# Mutating a minibinder against a Nocardioides flavin reductase family protein

The target was a flavin reductase family protein from Nocardioides.

Target sequence: MTATADAFKAAFRRHPAGVAIVVGEGEAGPVGITASSVASVSAAPPMLSFSLARGGASAGVIAGSERIAVMLLTTGHKGLAESFARSGGDRFTPDQPWRHSPDALPVVEGAAAVLHGSVTRVVPAGDSWLVLVTVDDVVLGEAGDPLVYHDRRWWTPAELREEALAAPDAEA

Starting binder sequence: LEAFIASLDIEELRAYLREIVKALAESVDRGEPIDIYMELNRMFSRALRKKNGGKLAPYGNDNQDLFQ

Structure prediction before any mutation:
């Protein structure tokens, strides 16, 4: 590990990220991962991107899937996000908030949004793959409190208040 | 190729899908085109769904295996 790579990781620990789960179809049932790299890429056509770590058992399955579902998570989903981020974590268990459908990928109940689409490109990028998805259906849920990952901890945003911004050093 | 795929049982389809995924991952890592493996994955996955009544492939009751 180089000094630049260490500083790179340290820099990104300072950058807050929204948390999602990405689900695809494997030969042994659904496959999913927690992702903090989901980004909007295009509105016309609707496209998103995310990164997959190389060598993960799920990476090839998700990258090759005909259909992809991306769930934007709320604070109520912290436990689910942890399970799908950890190697060997419980996945798709009955006590997790999955909504199953006989002819579609399972989706997270109560997600702020579910984006459905297809993988259109996979690009090798160092120790990861960059995956592009064309989105063809979006289901909005209750907005909820967004789940944020920052500095290796879990957060939800607080709205900036005019009073706090105007007098940060005051004895408010 | 479609006739061949249609002749496979569920376990044969799953085995091919595992090999297709492995080949896809290797091709991405080598910077090689993956279009063929993405298409093969789509074809074999669709066939597997057909064998399972149009549903995703539930294994060992991970999706409450009531309608296989």
């Amino acid at each position: 590990m180089t000094a630049t790579a260490d500083a790179f990781k340290a820099a990104f620990r300072r950058h807050p990220a929204g948390v999602a789960i990405v689900v695809g179809e494997g030969e042994a049932g659904p496959v999913g991962i927690t992702a903090s790299s989901v980004a909007s890429v295009s509105a016309a056509p609707p496209m998103l991107s995310f990164s997959l770590a190389r060598g993960g058992a799920s990476a090839g399955v998700i990258a090759g899937s005909e259909r992809i579902a991306v769930m934007l998570l709320t604070t109520g989903h912290k436990g689910l996000a942890e399970s799908f981020a950890r190697s060997g974590g419980d996945r798709f268990t009955p006590d997790q908030p999955w909504r199953h459908s006989p002819d579609a990928l399972p989706v997270v109940e109560g997600a702020a949004a579910v984006l459905h689409g297809s993988v259109t490109r996979v690009v090798p990028a160092g120790d990861s793959w960059l995956v592009l998805v064309t989105v063809d259906d979006v289901v909005l849920g209750e907005a909820g409190d967004p789940l944020v990952y920052h500095d290796r901890r879990w957060w939800t945003p607080a709205e900036l208040r005019e009073e706090a911004l105007a007098a940060p050093d005051a004895e408010a | 190729l479609e006739a061949f795929i249609a002749s496979l049982d569920i376990e044969e389809l799953r085995a091919y899908l595992r090999e297709i995924v492995k080949a896809l991952a290797e091709s991405v890592d080598r910077g090689e085109p993956i279009d063929i493996y993405m298409e093969l994955n789509r074809m074999f996955s669709r066939a597997l769904r057909k064998k399972n009544g149009g549903k995703l492939a539930p294994y060992g009751n991970d999706n409450q295996d009531l309608f296989q």

All structures and binding outcomes here were computed, and none was measured.

## L17E

Leu17, in binder helix 2, packed against target Glu27. L17E was predicted to be detrimental to binding relative to the starting design. The mutant had no reliable pose, possibly because it put a negative charge beside an acidic target residue.

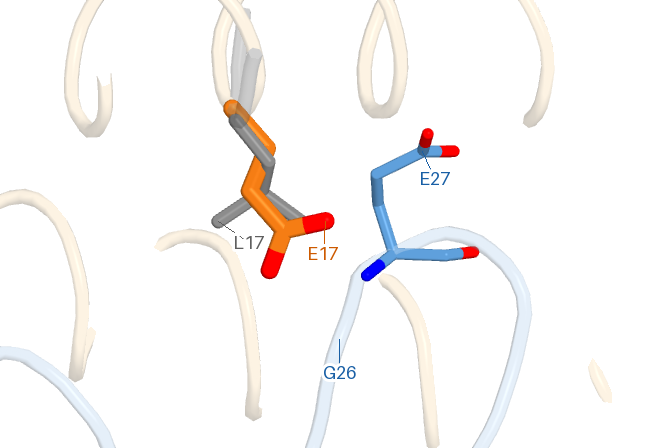
L17E overlaid on the earlier pose near target Gly26 and Glu27, with the old side chain gray, the new one orange and target residues blue. These views use one predicted model apiece and draw its polar contacts as dashes; the text follows the consensus of the predictions, so the two can differ.

## L48S

Leu48, in binder helix 3, made no consistent target contact. In summary, L48S was a predicted setback. The binder could not be placed with confidence, and the contacts did not explain why. Serine may have weakened the helix or its packing within the binder.

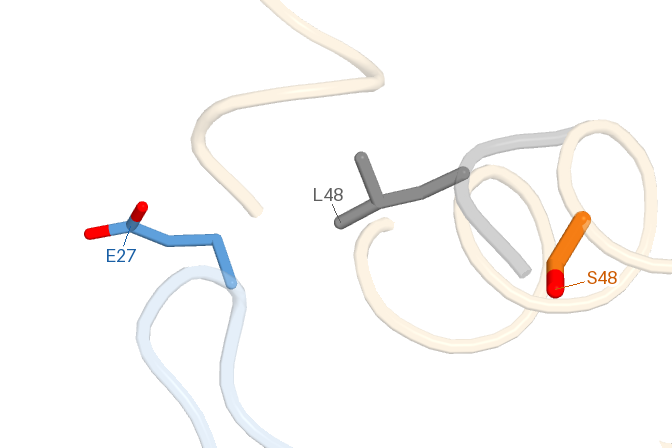
L48S overlaid on the earlier pose near target Glu27.

## L56Y

Leu56, in a binder loop, rested against target Glu25. The computed outcome of L56Y was a more stable complex, making this the best design so far. The pose shifted, and Tyr56 packed against target Glu25, Pro30, Ala104 and Leu105. Its broad ring probably covered more of this partly nonpolar patch than leucine could.

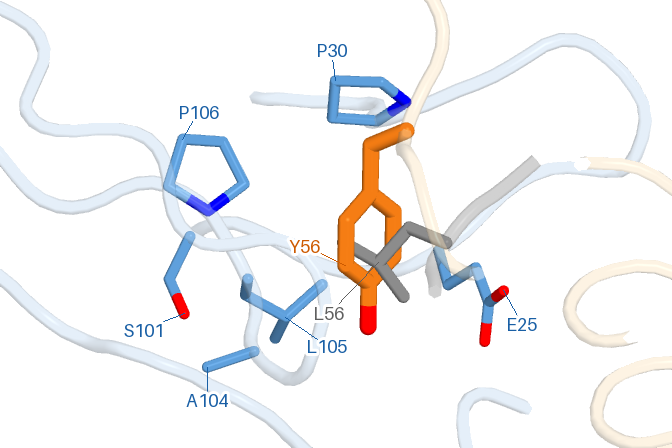
L56Y with target Glu25, Pro30, Ala104 and Leu105.

## R14F + G54S

Arg14, in binder helix 2, lay against target Glu27, forming a salt bridge and a hydrogen bond to its backbone. Binder loop residue Gly54 grazed target Pro102. For this binder, the pair was predicted to hinder binding severely, and it was dropped. No dependable pose emerged. Phenylalanine could supply neither of arginine's polar bonds, though G54S may also have contributed.

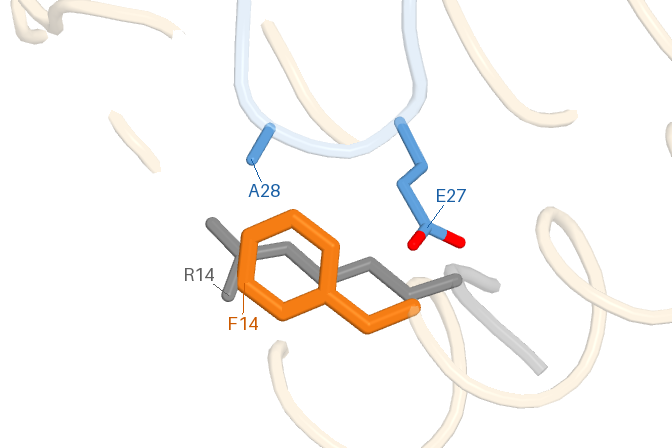
R14F with target Glu27 and Ala28.

## L48F + D62S

In the best design so far, binder Leu48 had come to rest on target Glu27, and Asp62 in the binder loop formed a salt bridge with target Arg91. Applied to that design, L48F + D62S strongly disfavored modelled binding and was discarded. The mutant's position was uncertain. Crowding by the ring, loss of the charge pair or both could have been responsible.

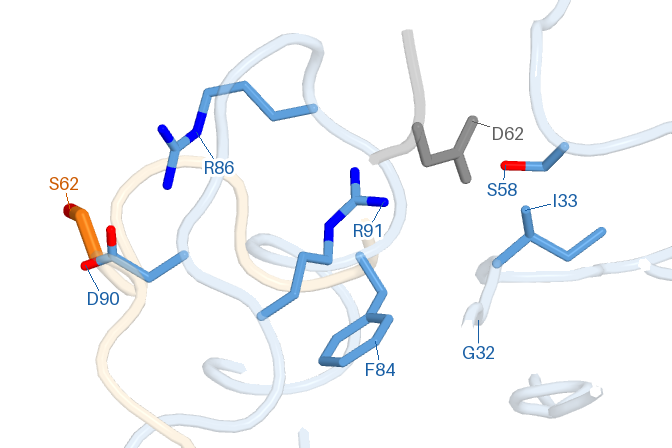
D62S overlaid on the earlier pose near target Arg86, Asp90 and Arg91.

## R14A

Binder Arg14, still bonded to target Glu27, was changed alone to alanine. R14A was expected to be highly detrimental to binding relative to the best design so far. It gave no reliable pose. With no bulky ring or second mutation involved, the result suggested that the arginine itself mattered, probably through its hold on Glu27.

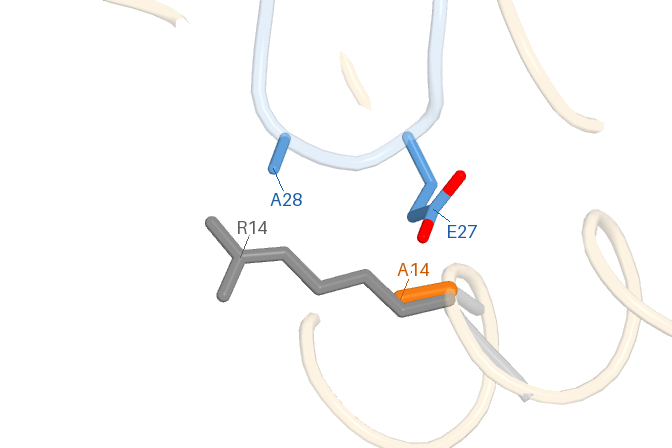
R14A with target Glu27 and Ala28.

## D35E + R42K + Q64N

In binder helix 3, Asp35 had no lasting target contact and Arg42 leaned on target Glu66, while Gln64 in the binder loop brushed target Ala85. Taken together, the three mutations were a predicted improvement and were carried forward.

Glu35 still had no steady partner, Lys42 kept the packing against Glu66, and Asn64 lightly touched target Arg91. The pose moved, and binder Asn41 lost a hydrogen bond to the backbone of target Gly64. These contacts did not explain the gain, and no single mutation could be credited.

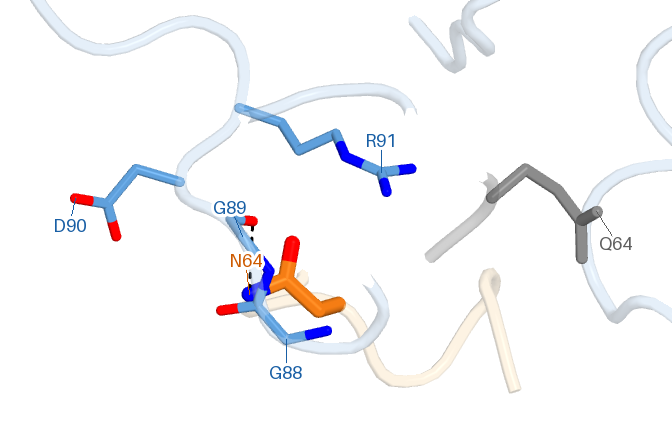
Q64N near target Asp90 and Arg91, with the old binder overlaid on the new pose.

## N41F

Asn41, in binder helix 3, made only glancing contact with target Gly64 and Ser65. The computed outcome of N41F was a greatly destabilized complex, so asparagine stayed. The mutant could not be confidently positioned. A large ring may have had too little room so near the target backbone.

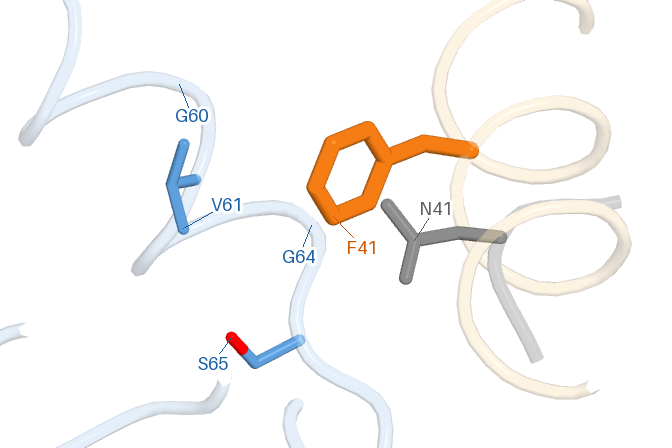
N41F with target Gly60, Val61, Gly64 and Ser65.

## Y59K

Tyr59, in the binder loop, packed against target Phe92, Thr93 and Pro94. For this binder, Y59K was predicted to be binding-neutral, and it was not kept. The pose shifted, and Lys59 only skimmed target Ala28. The tyrosine's packing apparently added little, or the new pose made up for its loss.

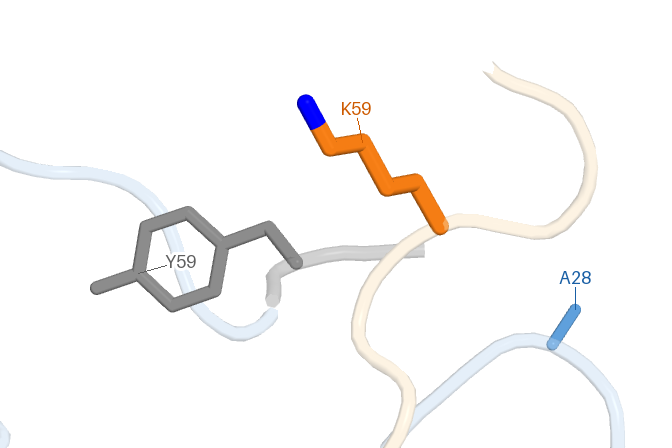
Y59K near target Ala28, with the old binder overlaid on the new pose.

## Y59N + L66E

Binder Tyr59 still lay on target Phe92, Thr93 and Pro94, while Leu66, further along the binder loop, had no regular target contact. Applied to the best design so far, the pair left predicted binding about the same and was not adopted. Asn59 grazed target Ala28, Gly29, Pro30 and Phe92, Glu66 brushed target Ala85, and binder Asp29 gained packing against target Arg54. The ring at position 59 again seemed dispensable.

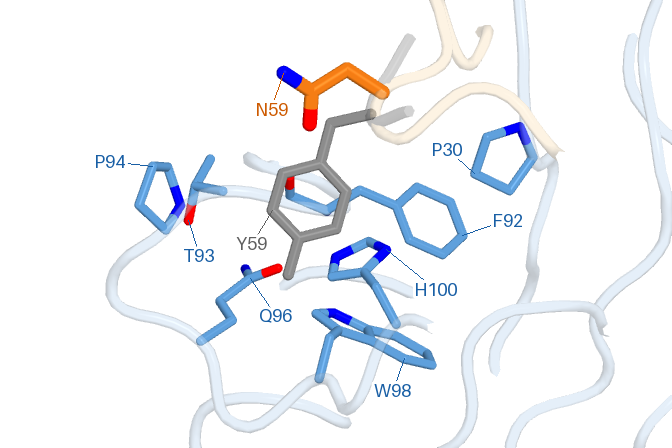
Y59N with target Pro30, Phe92, Thr93 and Pro94.

## N41D + Y56F

Binder Asn41 lightly touched target Gly64 and Ser65. Binder Tyr56 packed against target Glu25, Asp103, Ala104 and Leu105 and shared a backbone-to-backbone hydrogen bond with target Pro102. Relative to the best design so far, the pair was predicted to be very damaging to binding. No trustworthy pose was found. Added negative charge facing an acidic surface, or loss of the tyrosine hydroxyl, might have been the cause, but the two were not separated.

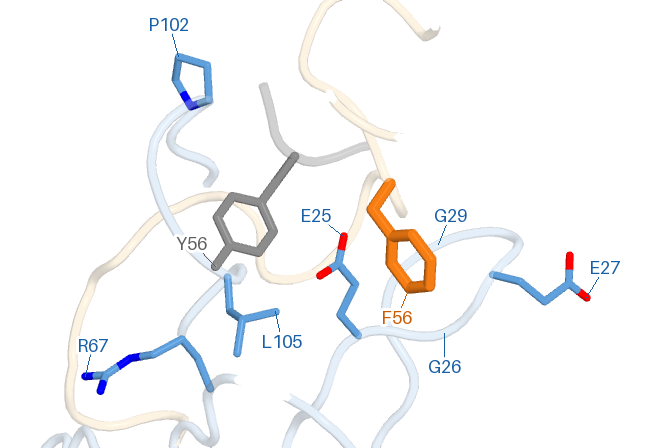
Y56F overlaid on the earlier pose near target Glu25, Pro102 and Leu105.

## R49K

Arg49, in binder helix 3, packed against target Glu25 and formed salt bridges with target Glu25 and Glu66. R49K amounted to a major predicted setback. In a shifted pose, Lys49 lost both bridges and only just reached target Pro102 and Asp103, although binder Asn41 regained its hydrogen bond to target Gly64. Positive charge alone seemed insufficient, probably because spanning the glutamates took arginine's longer, forked side chain.

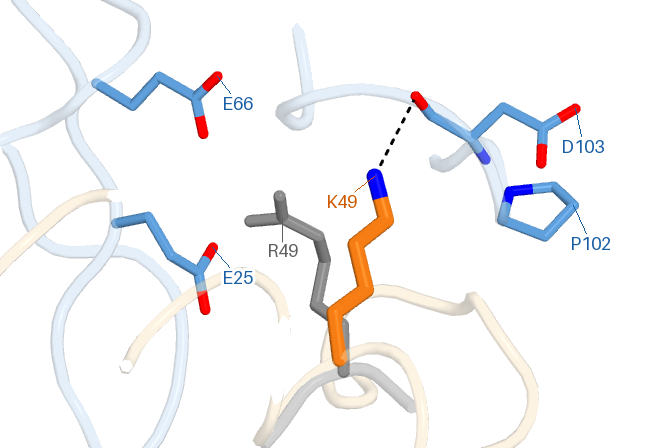
R49K with target Glu25, Glu66, Pro102 and Asp103.

## R49W + N64Y + F67Y

Binder Arg49 bridged target Glu25 and Glu66. In the binder loop, Asn64 grazed target Arg91 and Phe67 had no steady target contact. The modelled outcome of these mutations was a far less stable complex, and none was kept. The pose was unresolved. Losing the arginine's salt bridges was a plausible cause, given R49K, but the tyrosines could also have played a part.

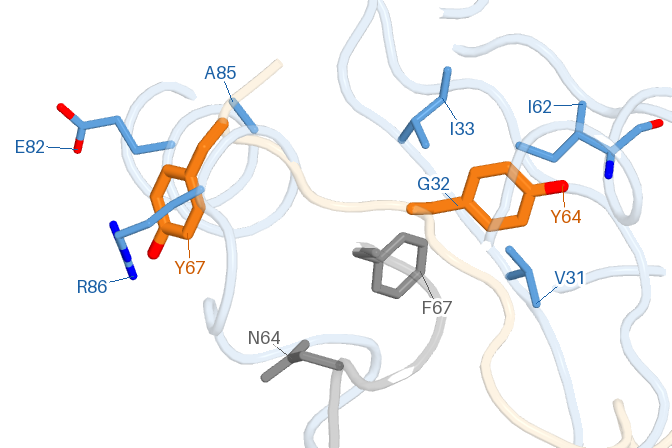
N64Y and F67Y overlaid on the earlier pose near target Ile33, Glu82, Ala85 and Arg86.

## L24F + L66E

Leu24, in binder helix 2, made light contact with target Gly60, Ala63 and Gly64, and binder Leu66 had no consistent target partner. For this binder, the pair was predicted to help binding, and the mutant became the best design so far.

Phe24 packed against those same target residues and Trp129, while binder Glu66 only brushed target Ile33. The ring probably filled space left by the small residues of the target helix. That made L24F the likelier contributor, although neither mutation was tested alone.

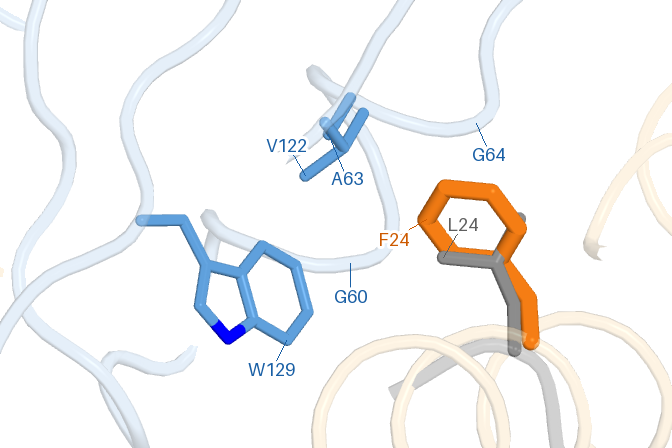
L24F with target Gly60, Ala63, Gly64 and Trp129.

## R49P

Binder Arg49 still paired with target Glu25 and Glu66. Applied to the best design so far, R49P heavily disfavored predicted binding and was set aside. No reliable placement was obtained. Proline could not form the salt bridges and may also have distorted helix 3.

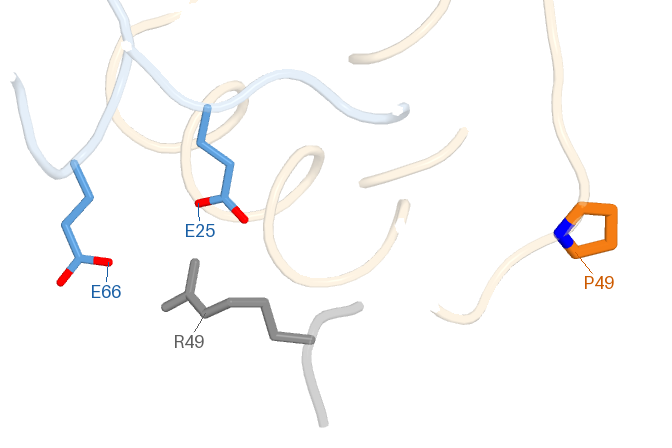
R49P overlaid on the earlier pose near target Glu25 and Glu66.

## K55Y

Lys55, in the binder loop, lay against target Pro102. K55Y was predicted to benefit binding relative to the best design so far, and it was kept. In a shifted pose, Tyr55 packed against target Glu25, Pro102, Asp103, Ala104 and Leu105, and its backbone hydrogen-bonded to that of Pro102.

Binder Tyr56 gave up target Glu25, Asp103 and Ala104 and sat against target Gly29, Pro30 and His100. Binder Asp29 also gained packing against target Trp129. The adjacent tyrosines probably covered the target loops better than one had.

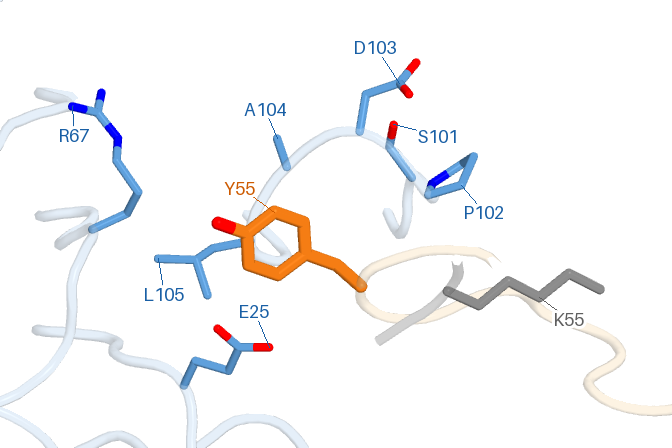
K55Y with target Glu25, Pro102, Asp103, Ala104 and Leu105.

## Final design: L24F + D35E + R42K + K55Y + L56Y + Q64N + L66E

The K55Y mutant was the best overall. It was predicted to bind far better than the starting design, and its interface was modelled with confidence.

Final binder sequence: LEAFIASLDIEELRAYLREIVKAFAESVDRGEPIEIYMELNKMFSRALRKKNGGYYAPYGNDNNDEFQ

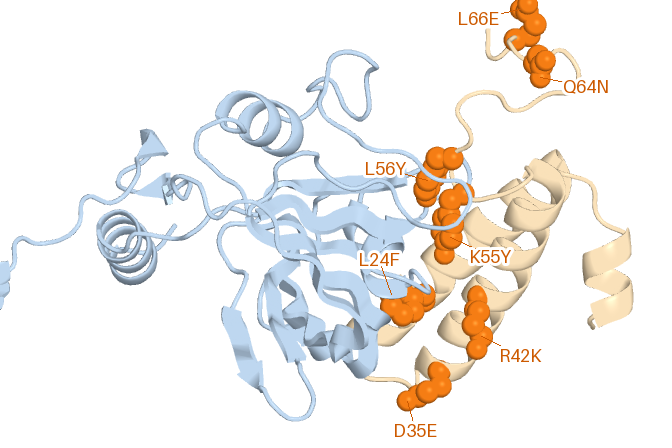
The final complex, with the target pale blue, the binder pale orange and side chains that differ from the start as orange spheres.

## What the predictions favored

The predictions favored arginines facing the target's exposed glutamates, with binder Arg14 at target Glu27 and binder Arg49 bridging target Glu25 and Glu66. Every mutant lacking either fared far worse, even with lysine at 49. In the final model, binder Leu17, Arg18 and Leu48 also met target Glu27, while binder Lys42 and Arg46 met target Glu66.

Elsewhere, the favored design relied largely on packing. Binder Tyr55 and Tyr56 covered the target loops around Pro30 and Pro102, and binder Phe24, introduced alongside L66E, lay over the target helix at Gly60 and Gly64. Binder Val21, Ala25, Val28, Ile34 and Met38 met a nonpolar target surface including Val61, Val119, Val122 and Trp129, and binder Asp29 paired with target Arg54, though these positions were never varied.

Binder position 59 tolerated polar replacements. The predictions argued against replacing Arg14 or Arg49, and against glutamate at 17, serine at 48 or phenylalanine at 41. They also disfavored L48F + D62S and N41D + Y56F, each judged only as a pair.